Researcher: What surface does this nanobody cover on its target, a ryanodine receptor Ryr domain-containing protein?

The target sequence is MPVDWVARICHEANRAVQALTNDPAPSPAWEDAPEWQRESAVAGVETARSGATPEQLHESWRAHKEADGWTYGDVKDADAKTHPCLVPYGELPAEQRAKDAIFHAIVRAVS

The starting nanobody is EVQLVESGGGVVQPGGSLRLSCVASRITDGKYVMAWYRQTPGNQRDWLATISHIGITVYADSVKGRFTVSRDNAKNTVYLQMNSLRPEDTALYYCRDLSHSYWGQGTLVTVSS

Modeller: It covers a helical stretch bearing Glu39, Ala43, Glu46, Thr47, Arg49 and Ser50, a loop at Gly51 and Ala52, and a second helix bearing Gln56, Ser60 and His64. The binder's CDR1 and CDR3 meet the first helix, CDR2 spans both, and framework residues Tyr37 and Trp47 lie against the target's Ser50. Numbering is sequential along each chain and follows no antibody scheme. Every structure and outcome here is a computed prediction, untested by experiment.

Researcher: In what direction, if any, would H53Y, I54W and Y59Q together, all in CDR2, move binding?

Modeller: Downward, in the prediction. Originally His53 grazes the target's Glu39 and Ala43, Ile54 has no consistent contact, and Tyr59 brushes Gln56. The new design has no reliable placement, so no single change can be blamed. The starting design remains the running best.

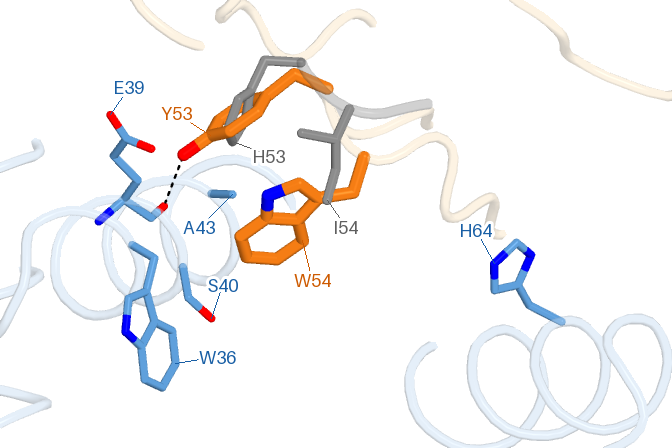
H53Y and I54W near the target's Glu39, Ser40 and Ala43, with old side chains gray, new ones orange and target residues blue. Here and below, any dashes link polar atoms that lie close in one sampled model; only those that persist from model to model count as bonds in the text.

Researcher: Does S99D, in CDR3, tend to improve or spoil binding?

Modeller: It is predicted to do neither. Ser99 hydrogen bonds to the target's Glu46. Aspartate forms a salt bridge with Arg49 but puts a negative charge beside Glu46, and these effects may cancel. Elsewhere the binder gains some packing along the first helix but loses contacts, including Tyr37's hydrogen bond to the Ser50 backbone. The change is not kept.

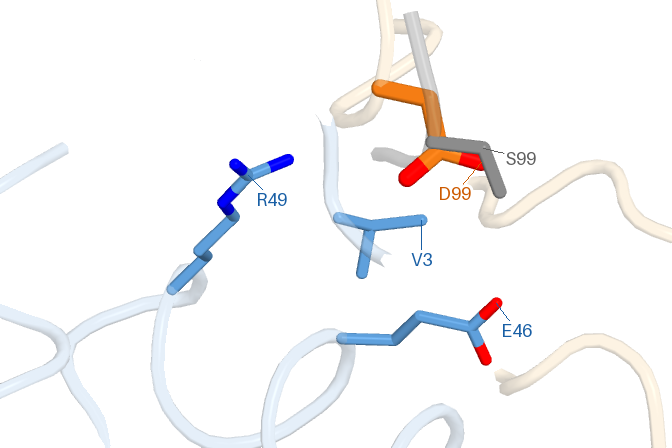
S99D with the target's Glu46 and Arg49.

Researcher: Evaluate V58L, in CDR2: better binder, worse binder, or equivalent?

Modeller: A worse binder, as modelled. Val58 rests against the target's Gln56 and Ser60, while the leucine design finds no dependable pose. Leucine is also hydrophobic but reaches farther, which suggests that room here is limited. Valine stays.

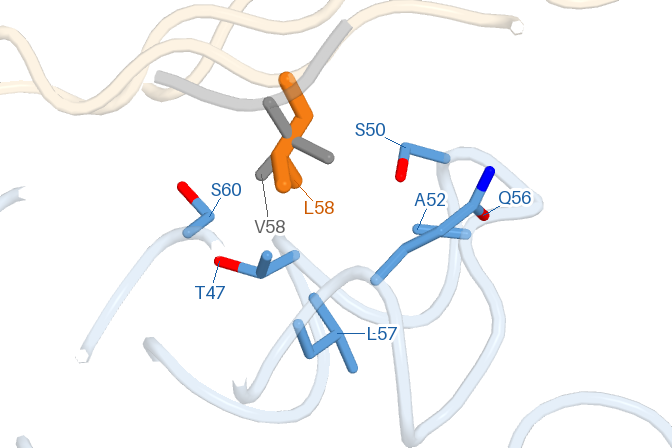
V58L among the target's Ala52, Gln56, Leu57 and Ser60.

Researcher: Which way would H53R move binding?

Modeller: Upward, by the prediction. Where histidine only skims the target's Glu39 and Ala43, arginine lies against Val42 and forms a salt bridge with Glu46. Its long chain and positive tip plausibly suit a helix that mixes small hydrophobic residues with acids. The binder's Tyr37 also gains packing against Ser50. This becomes the running best.

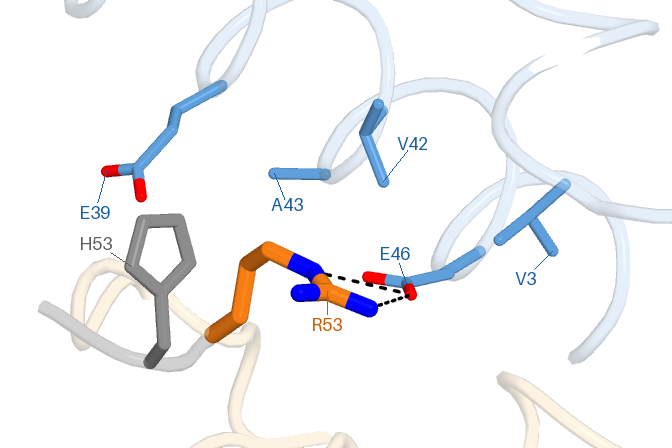
H53R with the target's Glu39, Val42, Ala43 and Glu46.

Researcher: Is V58D likely to help or harm binding?

Modeller: It is expected to harm it greatly. Valine's fit against the target's Gln56 and Ser60 gives way to an uncertain pose. Aspartate is close in size, so the likely cost is shielding a charge from water. Together with the leucine result, this suggests a preference for something both compact and nonpolar. Valine stays.

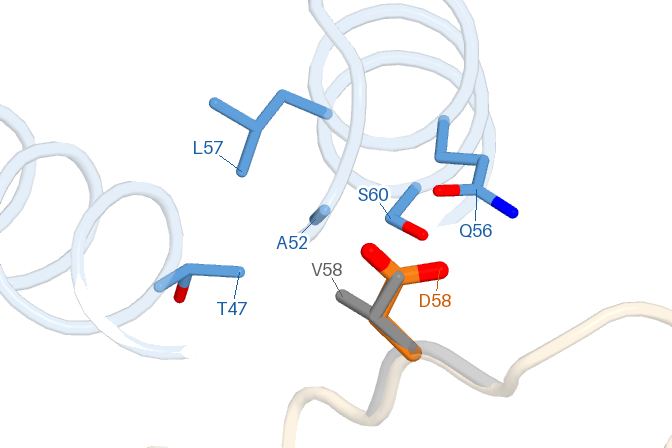
V58D laid onto the earlier design's pose, near the target's Ala52, Gln56 and Ser60.

Researcher: How do you rate I54L in CDR2 with L98V in CDR3: better, worse or equivalent?

Modeller: Better, as computed. In the running best Ile54 touches the target's Ala43, and leucine does too. Val98 retains leucine's packing against Arg49 and Ser50 but loses a backbone hydrogen bond to Arg49, and the binder's Tyr37 loses its packing against Ser50. These contacts don't explain the gain, and neither change can take sole credit. Both enter the running best.

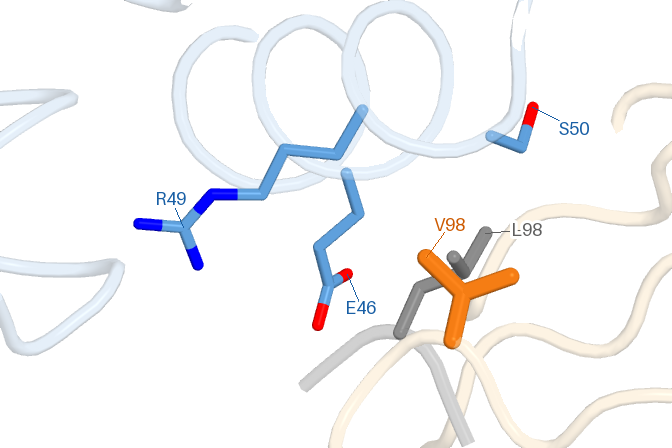
L98V beside the target's Glu46, Arg49 and Ser50.

Researcher: Where would A35W in CDR1 and I56F in CDR2 take binding?

Modeller: Steeply downward, in the model. Ala35 lightly touches the target's Ser50, and Ile56 leans on His64. With both aromatic rings added, the binder cannot be placed reliably. Crowding is plausible, especially with tryptophan replacing a methyl group, but the changes aren't separated. Neither is kept.

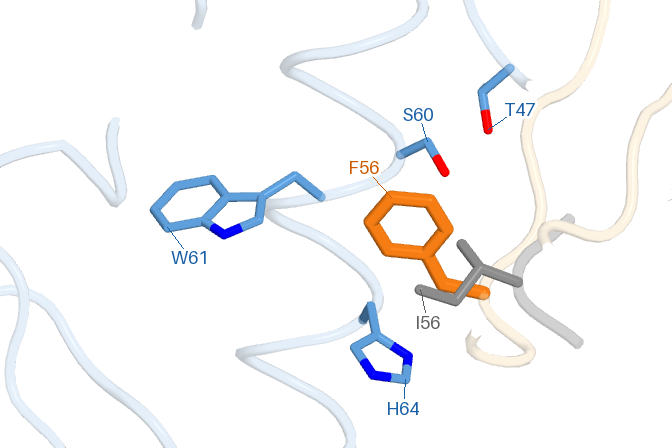
I56F near the target's Ser60, Trp61 and His64.

Researcher: Do A35H and I56G tend to improve or spoil binding?

Modeller: They are predicted to spoil it badly, again leaving no trustworthy pose. Glycine removes the side chain that meets the target's His64, while histidine puts a polar ring where alanine sits by Ser50. Either could be responsible, and both are dropped.

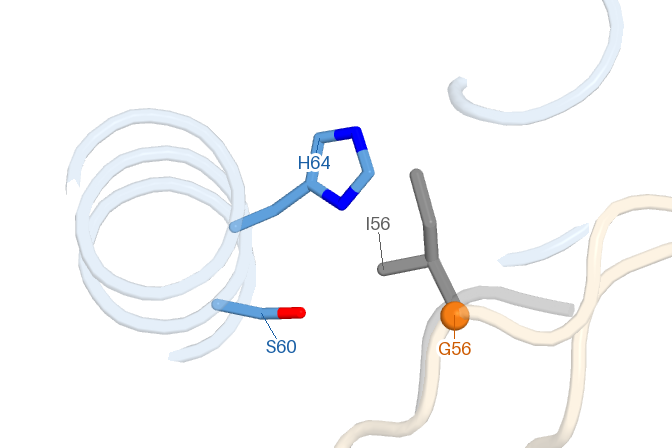
I56G laid onto the earlier design's pose, with the target's Ser60 and His64.

Researcher: Evaluate R53Y with I56V against the running best.

Modeller: About equivalent, as predicted. Tyr53 gives up arginine's salt bridge to the target's Glu46 and its contact with Val42, but hydrogen bonds to the Glu39 backbone and covers Ala43. The shorter Val56 loses His64 and only grazes Ser60. The binder's Lys31 gains a salt bridge with Glu39. The new polar contacts may offset the losses, so a positive charge at 53 seems dispensable in this combination. The running best stands.

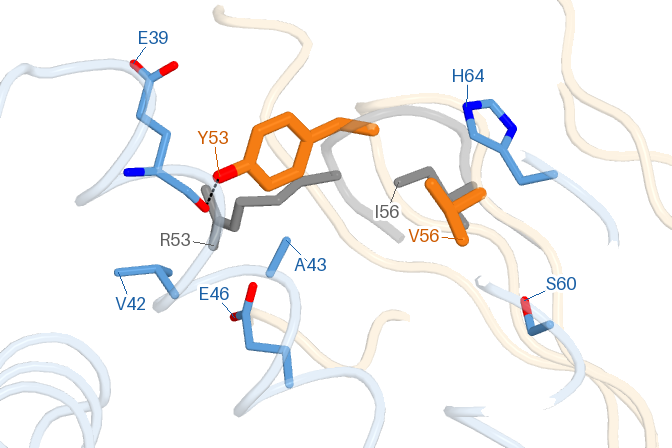
R53Y and I56V with the target's Glu39, Ala43, Glu46, Ser60 and His64.

Researcher: In what direction would V33K, in CDR1, move binding?

Modeller: Far downward, by the prediction. Val33 sits against the target's Glu46, so lysine might seem a natural partner, yet the design has no convincing pose. A long, charged side chain probably cannot fit where a short, branched one does, even with an acid nearby. The change is discarded.

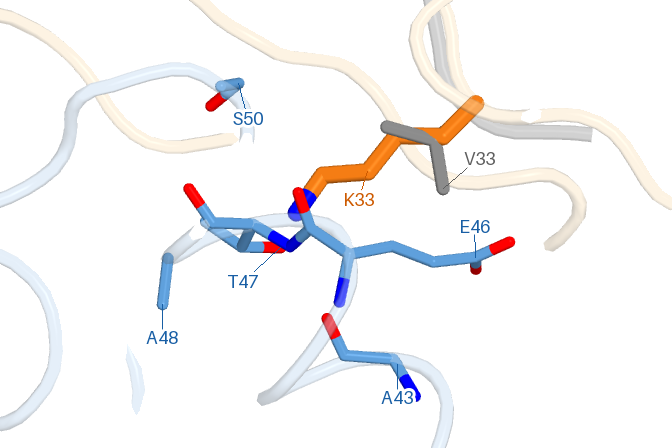
V33K laid onto the earlier design's pose, near the target's Ala43, Glu46 and Thr47.

Researcher: Does I56R improve binding or spoil it?

Modeller: Seemingly neither, in the model. Isoleucine contacts the target's His64, whereas arginine lies along Ser60 and Trp61, and the binder's Val98 loses its contact with Arg49. Position 56 apparently has room for a long, charged residue that swaps one set of neighbours for another. Isoleucine stays.

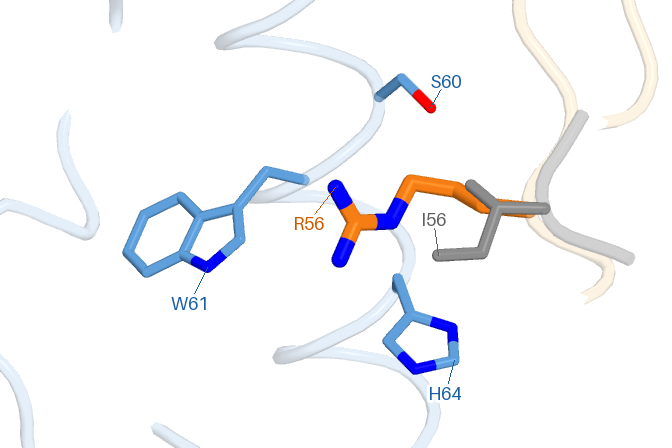
I56R with the target's Ser60, Trp61 and His64.

Researcher: Is T50Q, in CDR2, better, worse or equivalent?

Modeller: Much worse, as computed. The binder's Thr50 nestles against the target's Thr47 and Ser50 and hydrogen bonds to that serine. With glutamine, no pose is well supported. It can hydrogen bond too, but its polar group sits farther out, probably too far for this close fit. Threonine stays.

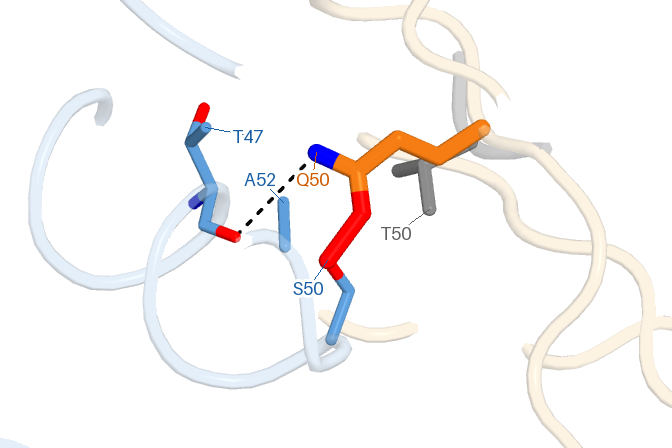
T50Q among the target's Thr47, Ser50 and Ala52.

Researcher: Which way would A35I, R53F and I56V move binding?

Modeller: Sharply downward in the prediction, with no settled pose. Phenylalanine cannot reproduce arginine's salt bridge to the target's Glu46, valine shortens the side chain facing His64, and isoleucine adds bulk beside Ser50. I56V is tolerated alongside R53Y, so suspicion falls more on the other changes, without singling one out. None is kept.

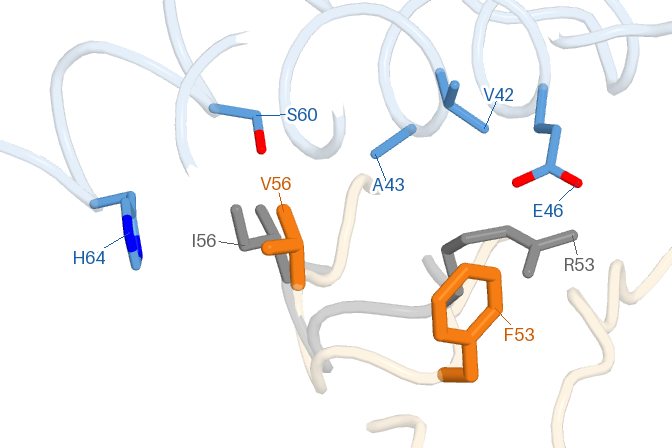
R53F and I56V laid onto the earlier design's pose, near the target's Val42, Glu46 and His64.

Researcher: Would A35P, R53F and L54F help or harm binding?

Modeller: They are expected to harm it. Pro35 meets the target's Ser50 more fully than alanine does, Phe53 lies on Glu39 and Ala43, and Phe54 adds Ser40 to leucine's contact with Ala43. The binder's Lys31 gains salt bridges with Glu35 and Glu39. However, arginine's contacts with Val42 and Glu46 go, as does Val98's with Ser50. The added contacts may not repay the lost Glu46 salt bridge, or proline may strain the backbone. All are dropped.

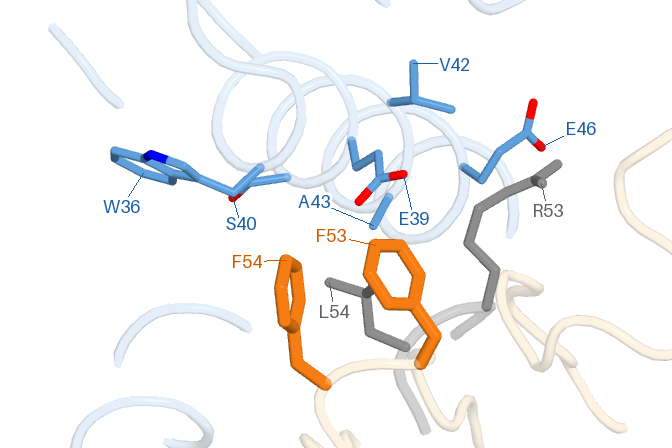
R53F and L54F with the target's Glu39, Ser40, Ala43 and Glu46.

Researcher: Evaluate R53I, I56V and Y59R together.

Modeller: A worse binder, as modelled. Ile53 hardly reaches the target's Ala43 and loses Val42 and Glu46. Val56 touches both Ser60 and His64, and Arg59 brushes Gln56 just as tyrosine does. Position 53 is the likeliest cause, since isoleucine offers neither arginine's salt bridge nor tyrosine's hydrogen bond, though it isn't changed alone. The running best stands.

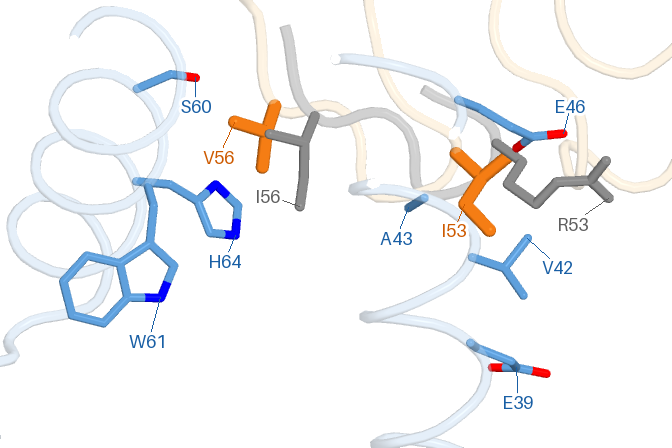
R53I and I56V with the target's Ala43, Glu46, Ser60 and His64.

Researcher: In what direction, if any, would V98M move binding?

Modeller: Predicted binding stays about where it is. Methionine keeps valine's contacts with the target's Arg49 and Ser50 and extends to Glu46. This spot seems to accept hydrophobic side chains of different lengths without rewarding extra reach. Valine stays.

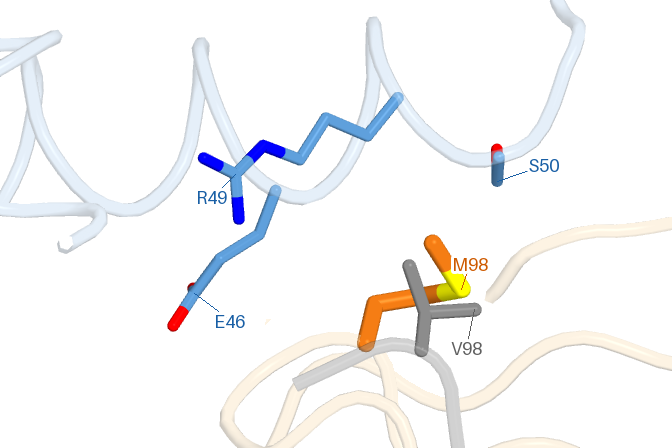
V98M beside the target's Glu46, Arg49 and Ser50.

Researcher: Do Y32R and V33T in CDR1, with S99T in CDR3, tend to improve or spoil binding?

Modeller: They are predicted to improve it greatly. Thr33 keeps valine's shape and its packing against the target's Glu46, and adds a hydrogen bond to it. Thr99 keeps serine's hydrogen bond to Glu46 and adds packing. Neither tyrosine nor arginine at 32 makes a lasting target contact. Elsewhere, the binder's Arg53 gains a salt bridge with Glu39 and Leu54 reaches Ser40, while Arg53 loses packing against Glu46 and Val98 loses Arg49. Short hydroxyl side chains around Glu46 are a plausible explanation, but no change is isolated. All are carried forward.

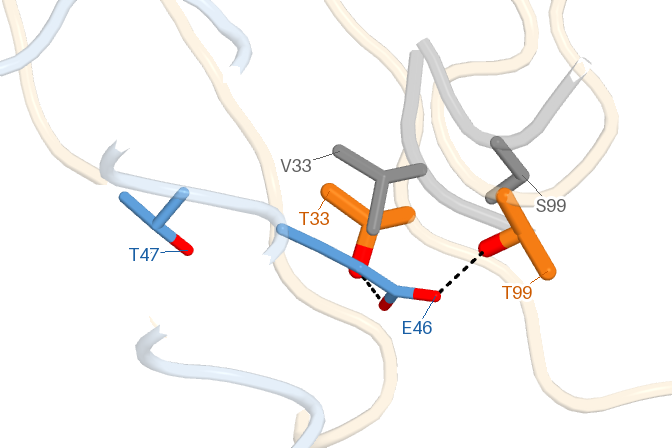
V33T and S99T with the target's Glu46 and Thr47.

Researcher: Which design is best overall?

Modeller: That last one, carrying Y32R, V33T, H53R, I54L, L98V and S99T. It is predicted to bind far better than the start, and its interface is modelled with confidence.

Its sequence is EVQLVESGGGVVQPGGSLRLSCVASRITDGKRTMAWYRQTPGNQRDWLATISRLGITVYADSVKGRFTVSRDNAKNTVYLQMNSLRPEDTALYYCRDVTHSYWGQGTLVTVSS

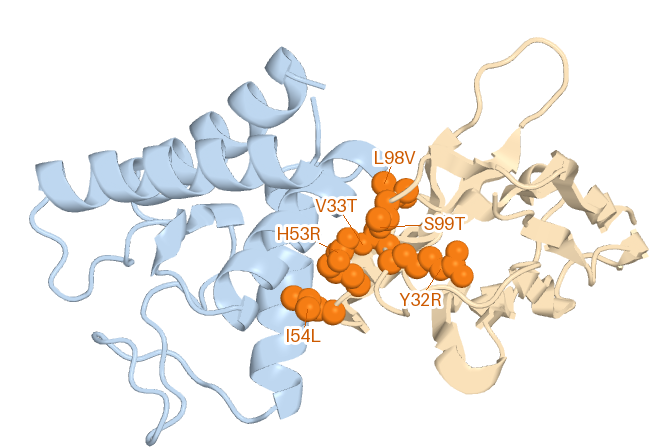
The whole final complex, with the target pale blue, the binder pale orange and side chains that differ from the start as orange spheres.

Researcher: What does this target want from a binder?

Modeller: The predictions favor surrounding the target's Glu46 with hydrogen bond donors: threonines at binder positions 33 and 99, and arginine at 53, which also bridges to Glu39. Leu54 covers the target's Ser40 and Ala43, and a hydrophobic residue at 98 meets its Ser50. Around that serine and the adjoining loop, the favored design keeps the binder's Tyr37, Trp47 and short, polar Thr50. Along the second helix it keeps compact, nonpolar Val58 and a backbone hydrogen bond from Thr57 to the target's Ser60, while position 56 allows more variety.

The predictions argue against lysine at 33, glutamine at 50, and leucine or aspartate at 58. Designs that replace Ala35 or put a purely hydrophobic residue at 53 also fare worse, though always with other changes present. An opposite charge nearby or some extra packing is not enough in these models unless the side chain also fits its place.